# Reshaping a minibinder against a Chitinophagaceae ABC transporter ATP-binding protein

The starting design was a 63-residue minibinder that laid two helices against its target, an ABC transporter ATP-binding protein from Chitinophagaceae. Every structure and binding outcome here was computed, and none was measured.

Target sequence: MLELTSVQKSFNGKQVLDIPSLRLDQGIYWLKGANGSGKSTLFKILAGMLPGKGEISIQGTSQAKQPVAYRQLISHSPAEPVFPPFITGDELIGFVSSVKKGTSKQIDEIKQRLEIGNYTANPTGSYSSGMLKKLSLLLAFTGQPEWILLDEPFTTLDTQAQQHLHTLISDRHKGGTSFIITSHHDLETPDLKFDRVFRILDTKLKEELPV

Starting design: MLTFEELAQELSDFFTSQFFDAYDEYQELKKNGEDTSEYEEFFKLQAKILAEQIEQWRKRRKR

A model of the two together, with the target as the first chain:
Amino acid sequence: MLELTSVQKSFNGKQVLDIPSLRLDQGIYWLKGANGSGKSTLFKILAGMLPGKGEISIQGTSQAKQPVAYRQLISHSPAEPVFPPFITGDELIGFVSSVKKGTSKQIDEIKQRLEIGNYTANPTGSYSSGMLKKLSLLLAFTGQPEWILLDEPFTTLDTQAQQHLHTLISDRHKGGTSFIITSHHDLETPDLKFDRVFRILDTKLKEELPV
Amino acid sequence: MLTFEELAQELSDFFTSQFFDAYDEYQELKKNGEDTSEYEEFFKLQAKILAEQIEQWRKRRKR
């Protein structure tokens, strides 16, 4: 269970997020909202990349009281991933795998599923936007996080890669992993169904009823 | 080819790049003379985490 209590964020005195309470059981969730509504801000707060007020926990592990343990339970792929240009994908994968306790078997499986080729031996400065997105996704799926936050994960992917990502999400969810996913486009496919849908509007998080 | 020290710097840059929004807010607060203590504590924590992650990665790399 991912729990938020009194989560608030302001920039320059202007409130961006005000979430009194949210409890998410294991599931796949869609987070909707206009650009600038606070979706990426919420993800960065949940991932521990931006400070916010309130309390956040996963399975009773507090982000504030147990930050190292909490960081093991959640991963994040940002909308526009950026990497230092001289490091190789393989070097980044090795680092993240060490931190998240991934295995070479797991990494090879993700590479196959996302069609990530041997170009990961090259520095990331040579990658296309699609290659950067695939690397970001691989890093987010590395290890056994309980929650994976995917910000606009389908952008810059071709149709085949999008399908492979759908099946990867579905298979990981069957194994117990939960997801929050943002997108500007409709995400529902035969292989991916959302348990609940939320929208950020006017700093508030509102649940939308399924059709 | 990166040397070990160059690679460690690139990994540190990757880690810190995740916090650019927090750094931008910290700089804005500092510019305005507002309280920055929350962000200072946040960055101290991230520096501790980074140091632990680099050491863990360094040990596994050497075997």

On helix 1, binder L7, L11 and F14 covered a largely hydrophobic patch formed by target F83, P84, I87, L92 and F95, while D21 made a salt bridge with target K44. On helix 2, F42 rested against the target's G48–P51 loop, Q46 hydrogen-bonded to target R71, and Q53, I54 and W57 gathered around target F95.

Each step mutated the reference, meaning the best design so far, and was compared with it. Residues belong to the binder unless marked as the target's.

## Step 1: F14Y/E38R/Y39H

The calculation disfavored F14Y/E38R/Y39H. Y14 kept the contacts of phenylalanine, but H39 lacked the tyrosine's hydrogen bond to target K9. R38 left target P51 for target K53, bringing like charges together. Either helix 2 change may have contributed.

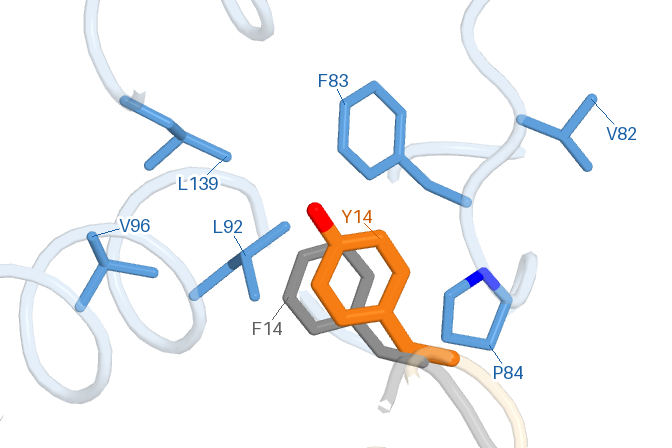
F14Y near target F83, P84 and L92, with the old side chain gray, the new one orange and target residues blue. Only one of the repeated predictions is pictured each time, with dashes for its possible hydrogen bonds; the description keeps to bonds found in a majority of the models.

## Step 2: F14I/Q53D/Q56N

Computed binding fell sharply with F14I/Q53D/Q56N. I14 retained target P84 but lost target F83 and L92, suggesting that it underfilled the patch. The shorter N56 gave up a hydrogen bond to the backbone of target S98. D53 gained a salt bridge with target R71, although Q46 lost its bond to that arginine.

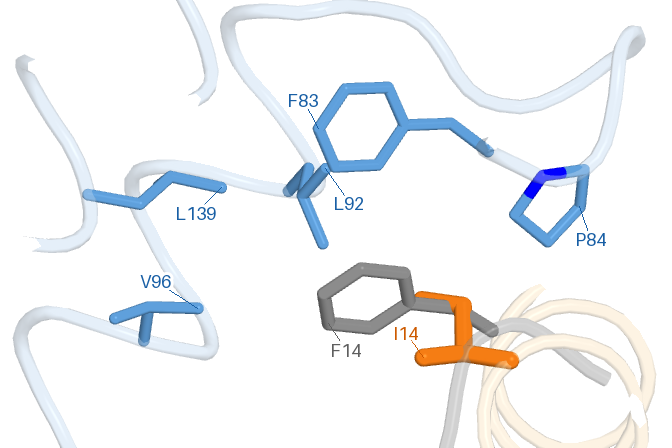
F14I beside target F83, P84 and L92.

## Step 3: F14E/Q46S/Q53M/W57Y

F14E/Q46S/Q53M/W57Y was predicted to destabilize the complex greatly. No reliable binding arrangement emerged, so the new contacts are unknown. Placing a charge in the hydrophobic site of F14 is one plausible cause.

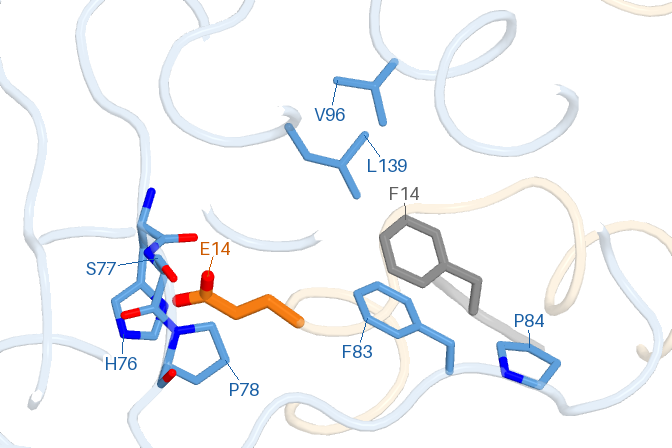
F14E laid onto the earlier design's pose, near target F83, P84, V96 and L139.

## Step 4: E25F/F42Y/Q46E

The calculation strongly disfavored E25F/F42Y/Q46E. Yet F25 reached beyond target F11 to target K9 and L50, Y42 added hydrogen bonds to the target's G48–L50 backbone, and E46 formed a salt bridge with target R71. Although E10 lost target I87, the contacts do not explain so large a drop.

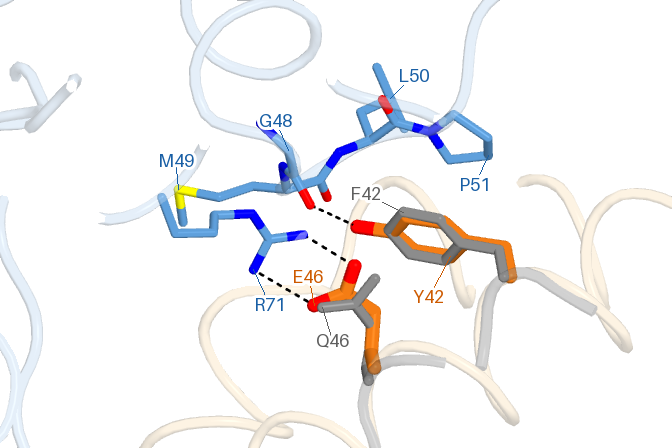
F42Y and Q46E with the target's G48–P51 loop and R71.

## Step 5: F14Y/F15Y/F19Y/I49Y

With F14Y/F15Y/F19Y/I49Y, computed binding went down. Y14 and Y19 kept their partners, Y15 reached target F95, and Y49 settled against target V68 and R71. Burying hydroxyls without hydrogen-bond partners may have cost more than the added contact returned.

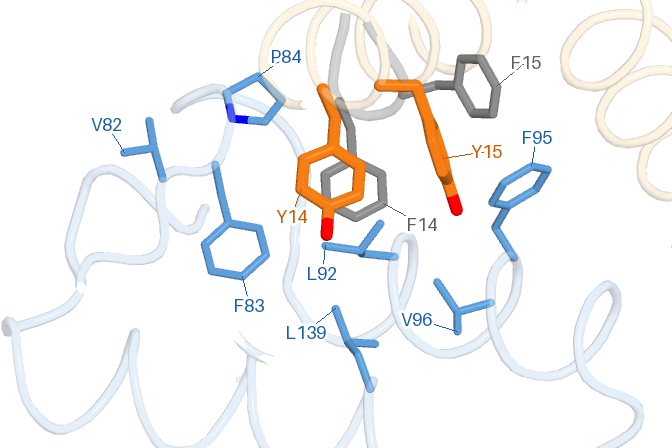
F14Y and F15Y near target F83, P84, L92 and F95.

## Step 6: L2F/Q18L/Q53K/I54W

A large predicted destabilization followed L2F/Q18L/Q53K/I54W, and the binder could not be placed with confidence. Q18 had touched target M49, while Q53 and I54 had flanked target F95. Crowding by the bulky W54 is possible but unconfirmed.

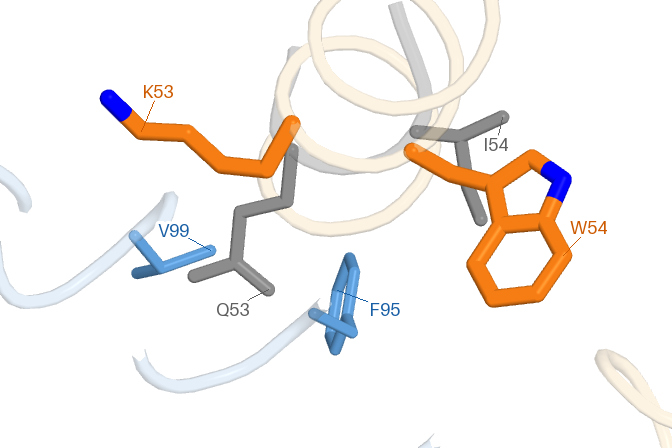
Q53K and I54W beside target F95 and V99.

## Step 7: L11F/F14W/D21E/Q56A

The calculation favored L11F/F14W/D21E/Q56A, which became the reference. Binder F11 kept target I87 and F95 and added target E91 and L92. W14 extended its predecessor's reach to target F95, V96 and L139, and hydrogen-bonded to the backbone of target V82. Tryptophan offers both a broad nonpolar face and an NH donor, which seems to suit a hydrophobic pocket with an available carbonyl.

E21 preserved the salt bridge with target K44 and also touched target L50, while A56 gave up the bond to target S98. Fuller packing is a likely explanation, though no mutation was tested alone.

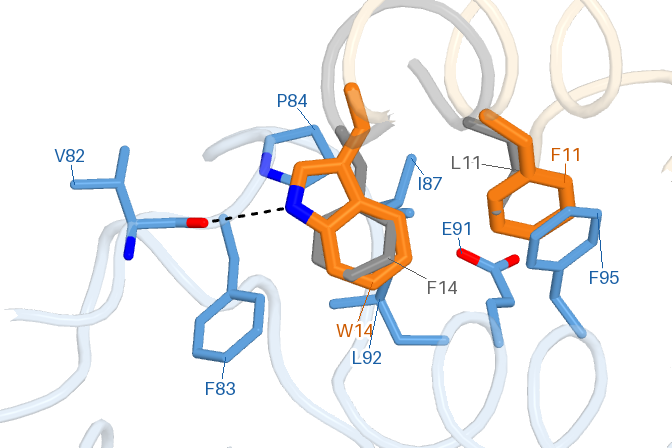
F14W and L11F among target V82, F83, P84, I87, E91, L92 and F95.

## Step 8: F11M/I49Q

Computed binding dropped steeply with F11M/I49Q. M11 lost target E91 and nearby W14 lost target V96, hinting that the rigid ring had supported packing across the patch. On helix 2, Q49 touched target V68 and hydrogen-bonded to target R71, evidently without compensating.

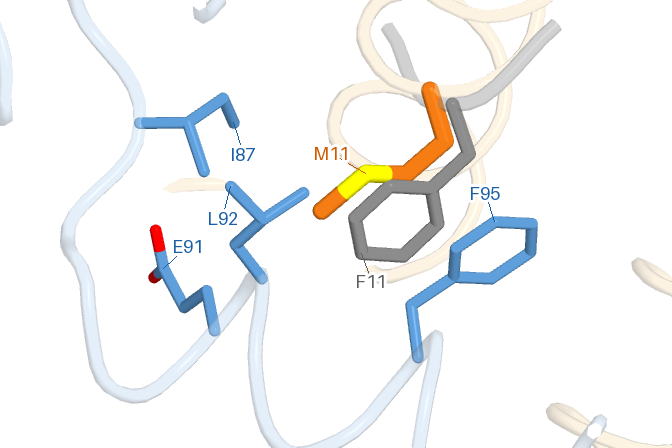
F11M with target I87, E91, L92 and F95.

## Step 9: F19M/A22Q

F19M/A22Q was heavily disfavored by the calculation. M19 no longer held target M49, while Q22 hydrogen-bonded to that residue's backbone. Further along helix 1, W14 lost target L92 and F95, and binder F11 lost target E91. The larger residue at 22 may have shifted the helix.

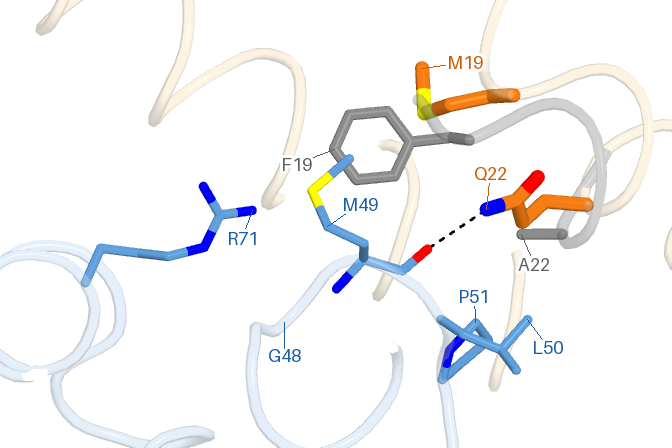
A22Q and F19M near the target's G48–P51 loop and R71.

## Step 10: W14M/E21R/Y39M/I49V

W14M/E21R/Y39M/I49V sent computed binding far down and left the binder's placement uncertain. Methionine could supply neither the hydrogen bond of W14 to target V82 nor that of Y39 to target K9. R21 also put a positive charge where glutamate had paired with target K44.

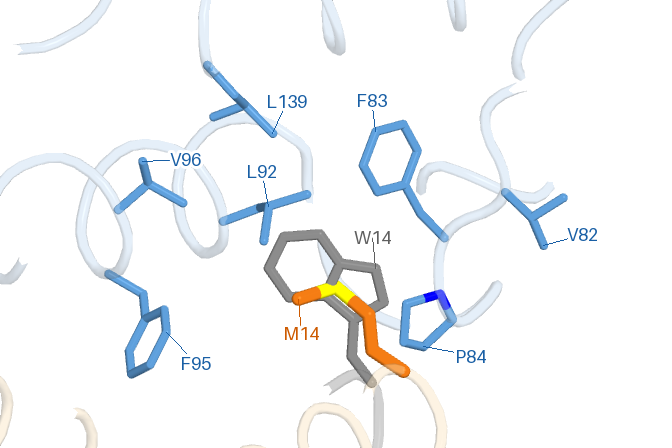
W14M near target V82, F83, P84, L92, F95, V96 and L139.

## Step 11: F11V/Q18E/E21P/E25D

The complex was predicted to be much less stable with F11V/Q18E/E21P/E25D, and no trustworthy pose was found. Valine probably underfilled the space beside target L92 and F95. Proline removed the partner of target K44 and may have distorted helix 1.

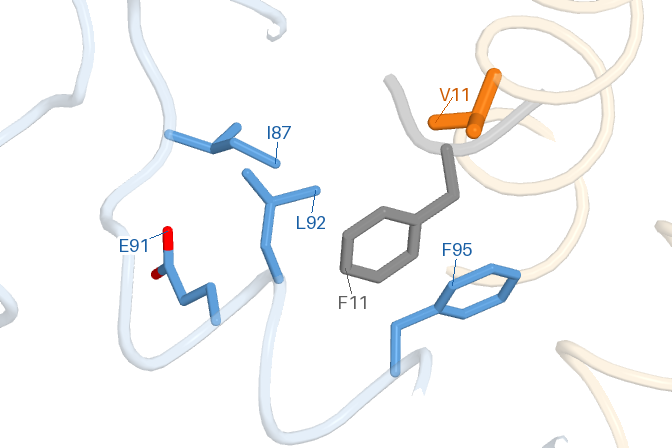
F11V laid onto the earlier design's pose, with target I87, E91, L92 and F95.

## Step 12: E25Q/I49V/E52S

Computed binding went up with E25Q/I49V/E52S, and this variant became the reference. Q25 stayed against target F11 and gained a hydrogen bond to target K9. Where I49 had met only target R71, V49 also touched target P67 and V68. S52 kept target V68, and Q46 gained a bond to the backbone of target G48.

Smaller side chains may have let helix 2 sit closer. I49V had also appeared in step 10, a reminder that a combined outcome cannot judge each mutation.

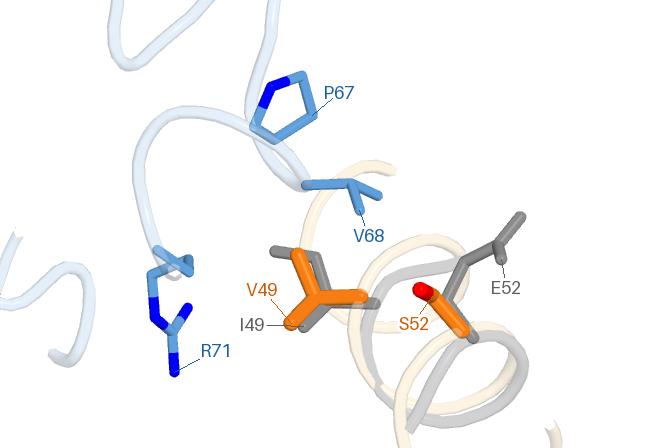
I49V and E52S beside target P67, V68 and R71.

## Step 13: F42V/K48I/R60Q

The calculation weighed heavily against F42V/K48I/R60Q, yielding no dependable model of the complex. Valine was probably too small to cover the target's G48–P51 loop as F42 had. The reference's R60 had hydrogen-bonded to the backbone of target S97 and G102, which glutamine might not reach. K48 had only grazed the target.

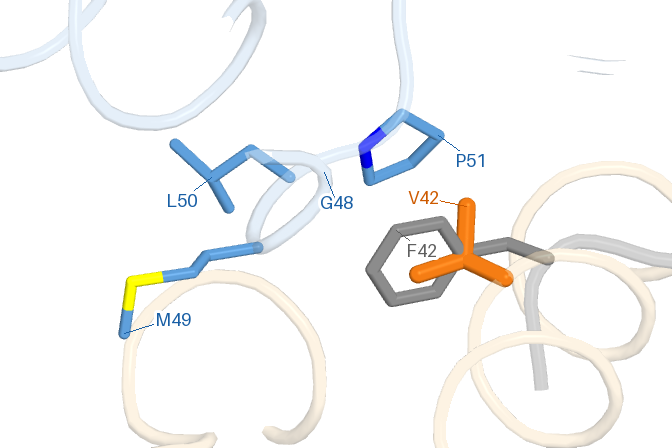
F42V facing the target's G48–P51 loop.

## Step 14: L7F/Q18S/R60E

L7F/Q18S/R60E was predicted to destabilize the complex severely. F7 gained target I87 and F95, but W14 lost target L92 and F95, as though the new ring competed for space. S18 largely withdrew from target M49, and E60 lost the arginine's backbone hydrogen bonds.

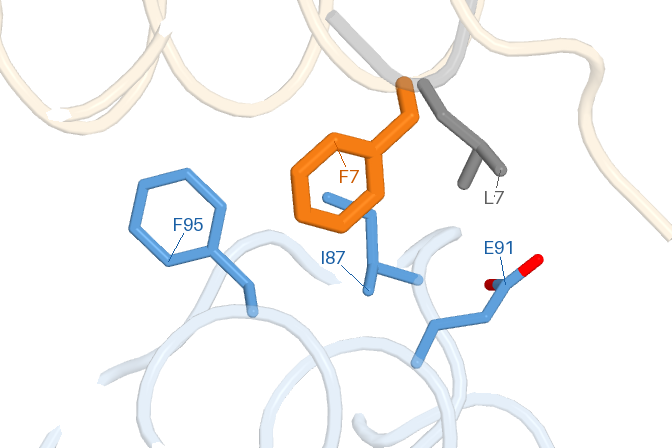
L7F with target I87, E91 and F95.

## Step 15: F11N/Q18L/Y39M/Q53K

Computed binding plunged with F11N/Q18L/Y39M/Q53K, and the pose was too uncertain to read. Small, polar N11 was presumably a poor match for target I87, L92 and F95, while M39 lacked the hydroxyl that had bonded to target K9.

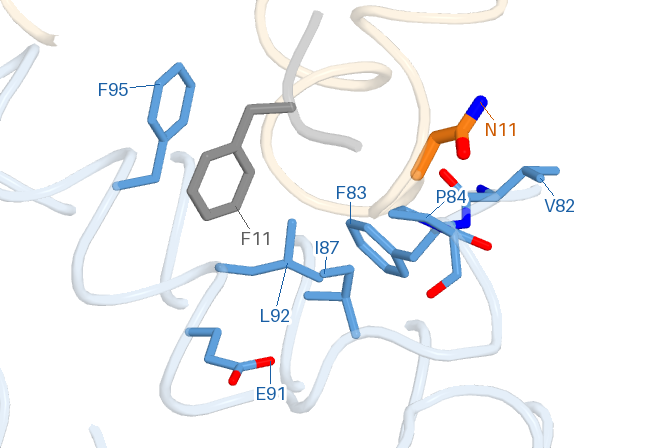
F11N laid onto the earlier design's pose, near target I87, E91, L92 and F95.

## Step 16: F19L/Q46N

F19L/Q46N was predicted to stabilize the complex and was carried forward as the reference. L19 still touched target M49, and N46 kept the hydrogen bonds to target R71 and the G48 backbone. A22 newly met target L50. The contacts changed too little to explain the gain, though a snugger fit around the loop is possible.

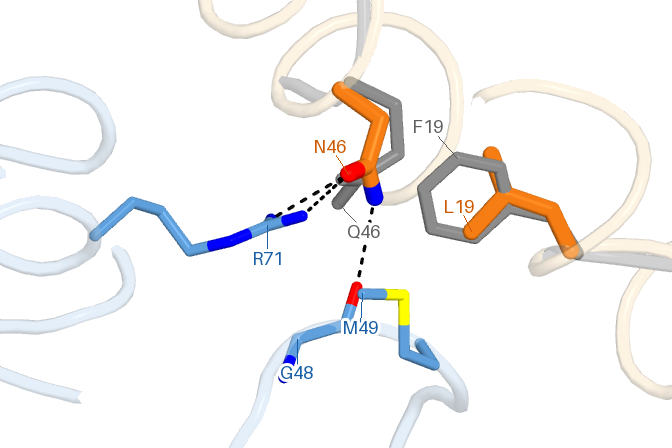
Q46N and F19L with target G48, M49 and R71.

## Step 17: D13E/L45A

D13E/L45A left computed binding essentially unchanged, so the reference stayed. Position 13 had no lasting target contact with either acid. Position 45 traded target A64 for target P67, suggesting that leucine's bulk was dispensable there.

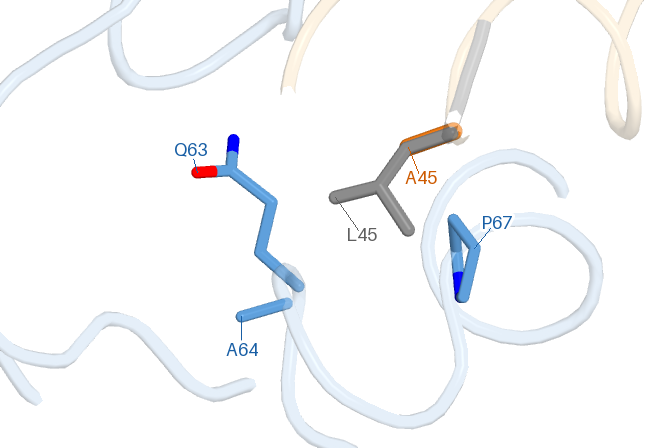
L45A near target Q63, A64 and P67.

## Step 18: S17M/T36V

The calculation was indifferent to S17M/T36V, and the reference was kept. M17 reached target V82, F83 and P84, which serine had not, while position 36 stayed clear of the target. Extra contact at the rim of the patch apparently added little.

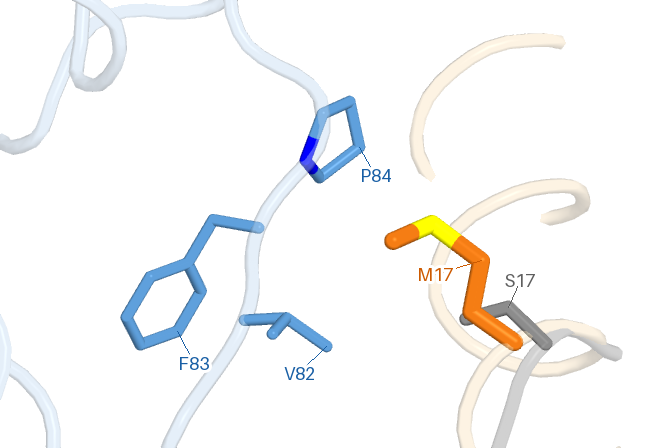
S17M beside target V82, F83 and P84.

## The resulting design

The best design came from step 16 and carried L11F/F14W/F19L/D21E/E25Q/Q46N/I49V/E52S/Q56A. Its interface was modelled with confidence, and its computed binding was far above that of the start.

Final design: MLTFEELAQEFSDWFTSQLFEAYDQYQELKKNGEDTSEYEEFFKLNAKVLASQIEAWRKRRKR

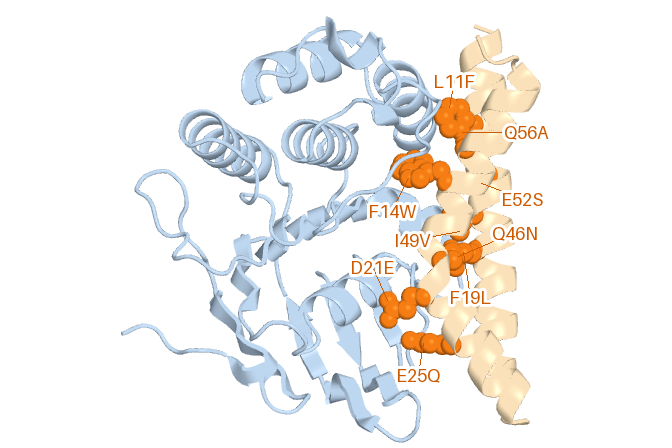
The whole final complex, with the target pale blue, the binder pale orange and side chains that differ from the start as orange spheres.

## What this target wants from a binder

The predictions favored large aromatics against the target's hydrophobic patch: phenylalanine at binder position 11, and tryptophan at 14, where it also bonded to the backbone of target V82. Around the target's G48–P51 loop, they favored F42 with compact neighbors, L19 and A22. Small V49 and S52 fitted beside target V68, while I54 and W57 stayed against target F95.

The favored polar partners were an acid at 21 for target K44, Q25 and Y39 for target K9, an amide at 46 for target R71 and the G48 backbone, and R60 for the backbone of target S97 and G102.

The calculation disfavored variants with smaller or more polar residues at 11 and 14, extra bulk at 7, 22 or 54, or replacements at 18, 39, 42, 53 or 60. Because mutations came in groups, these preferences remain inferences. New contacts often brought no predicted gain, particularly when the packing around W14 loosened.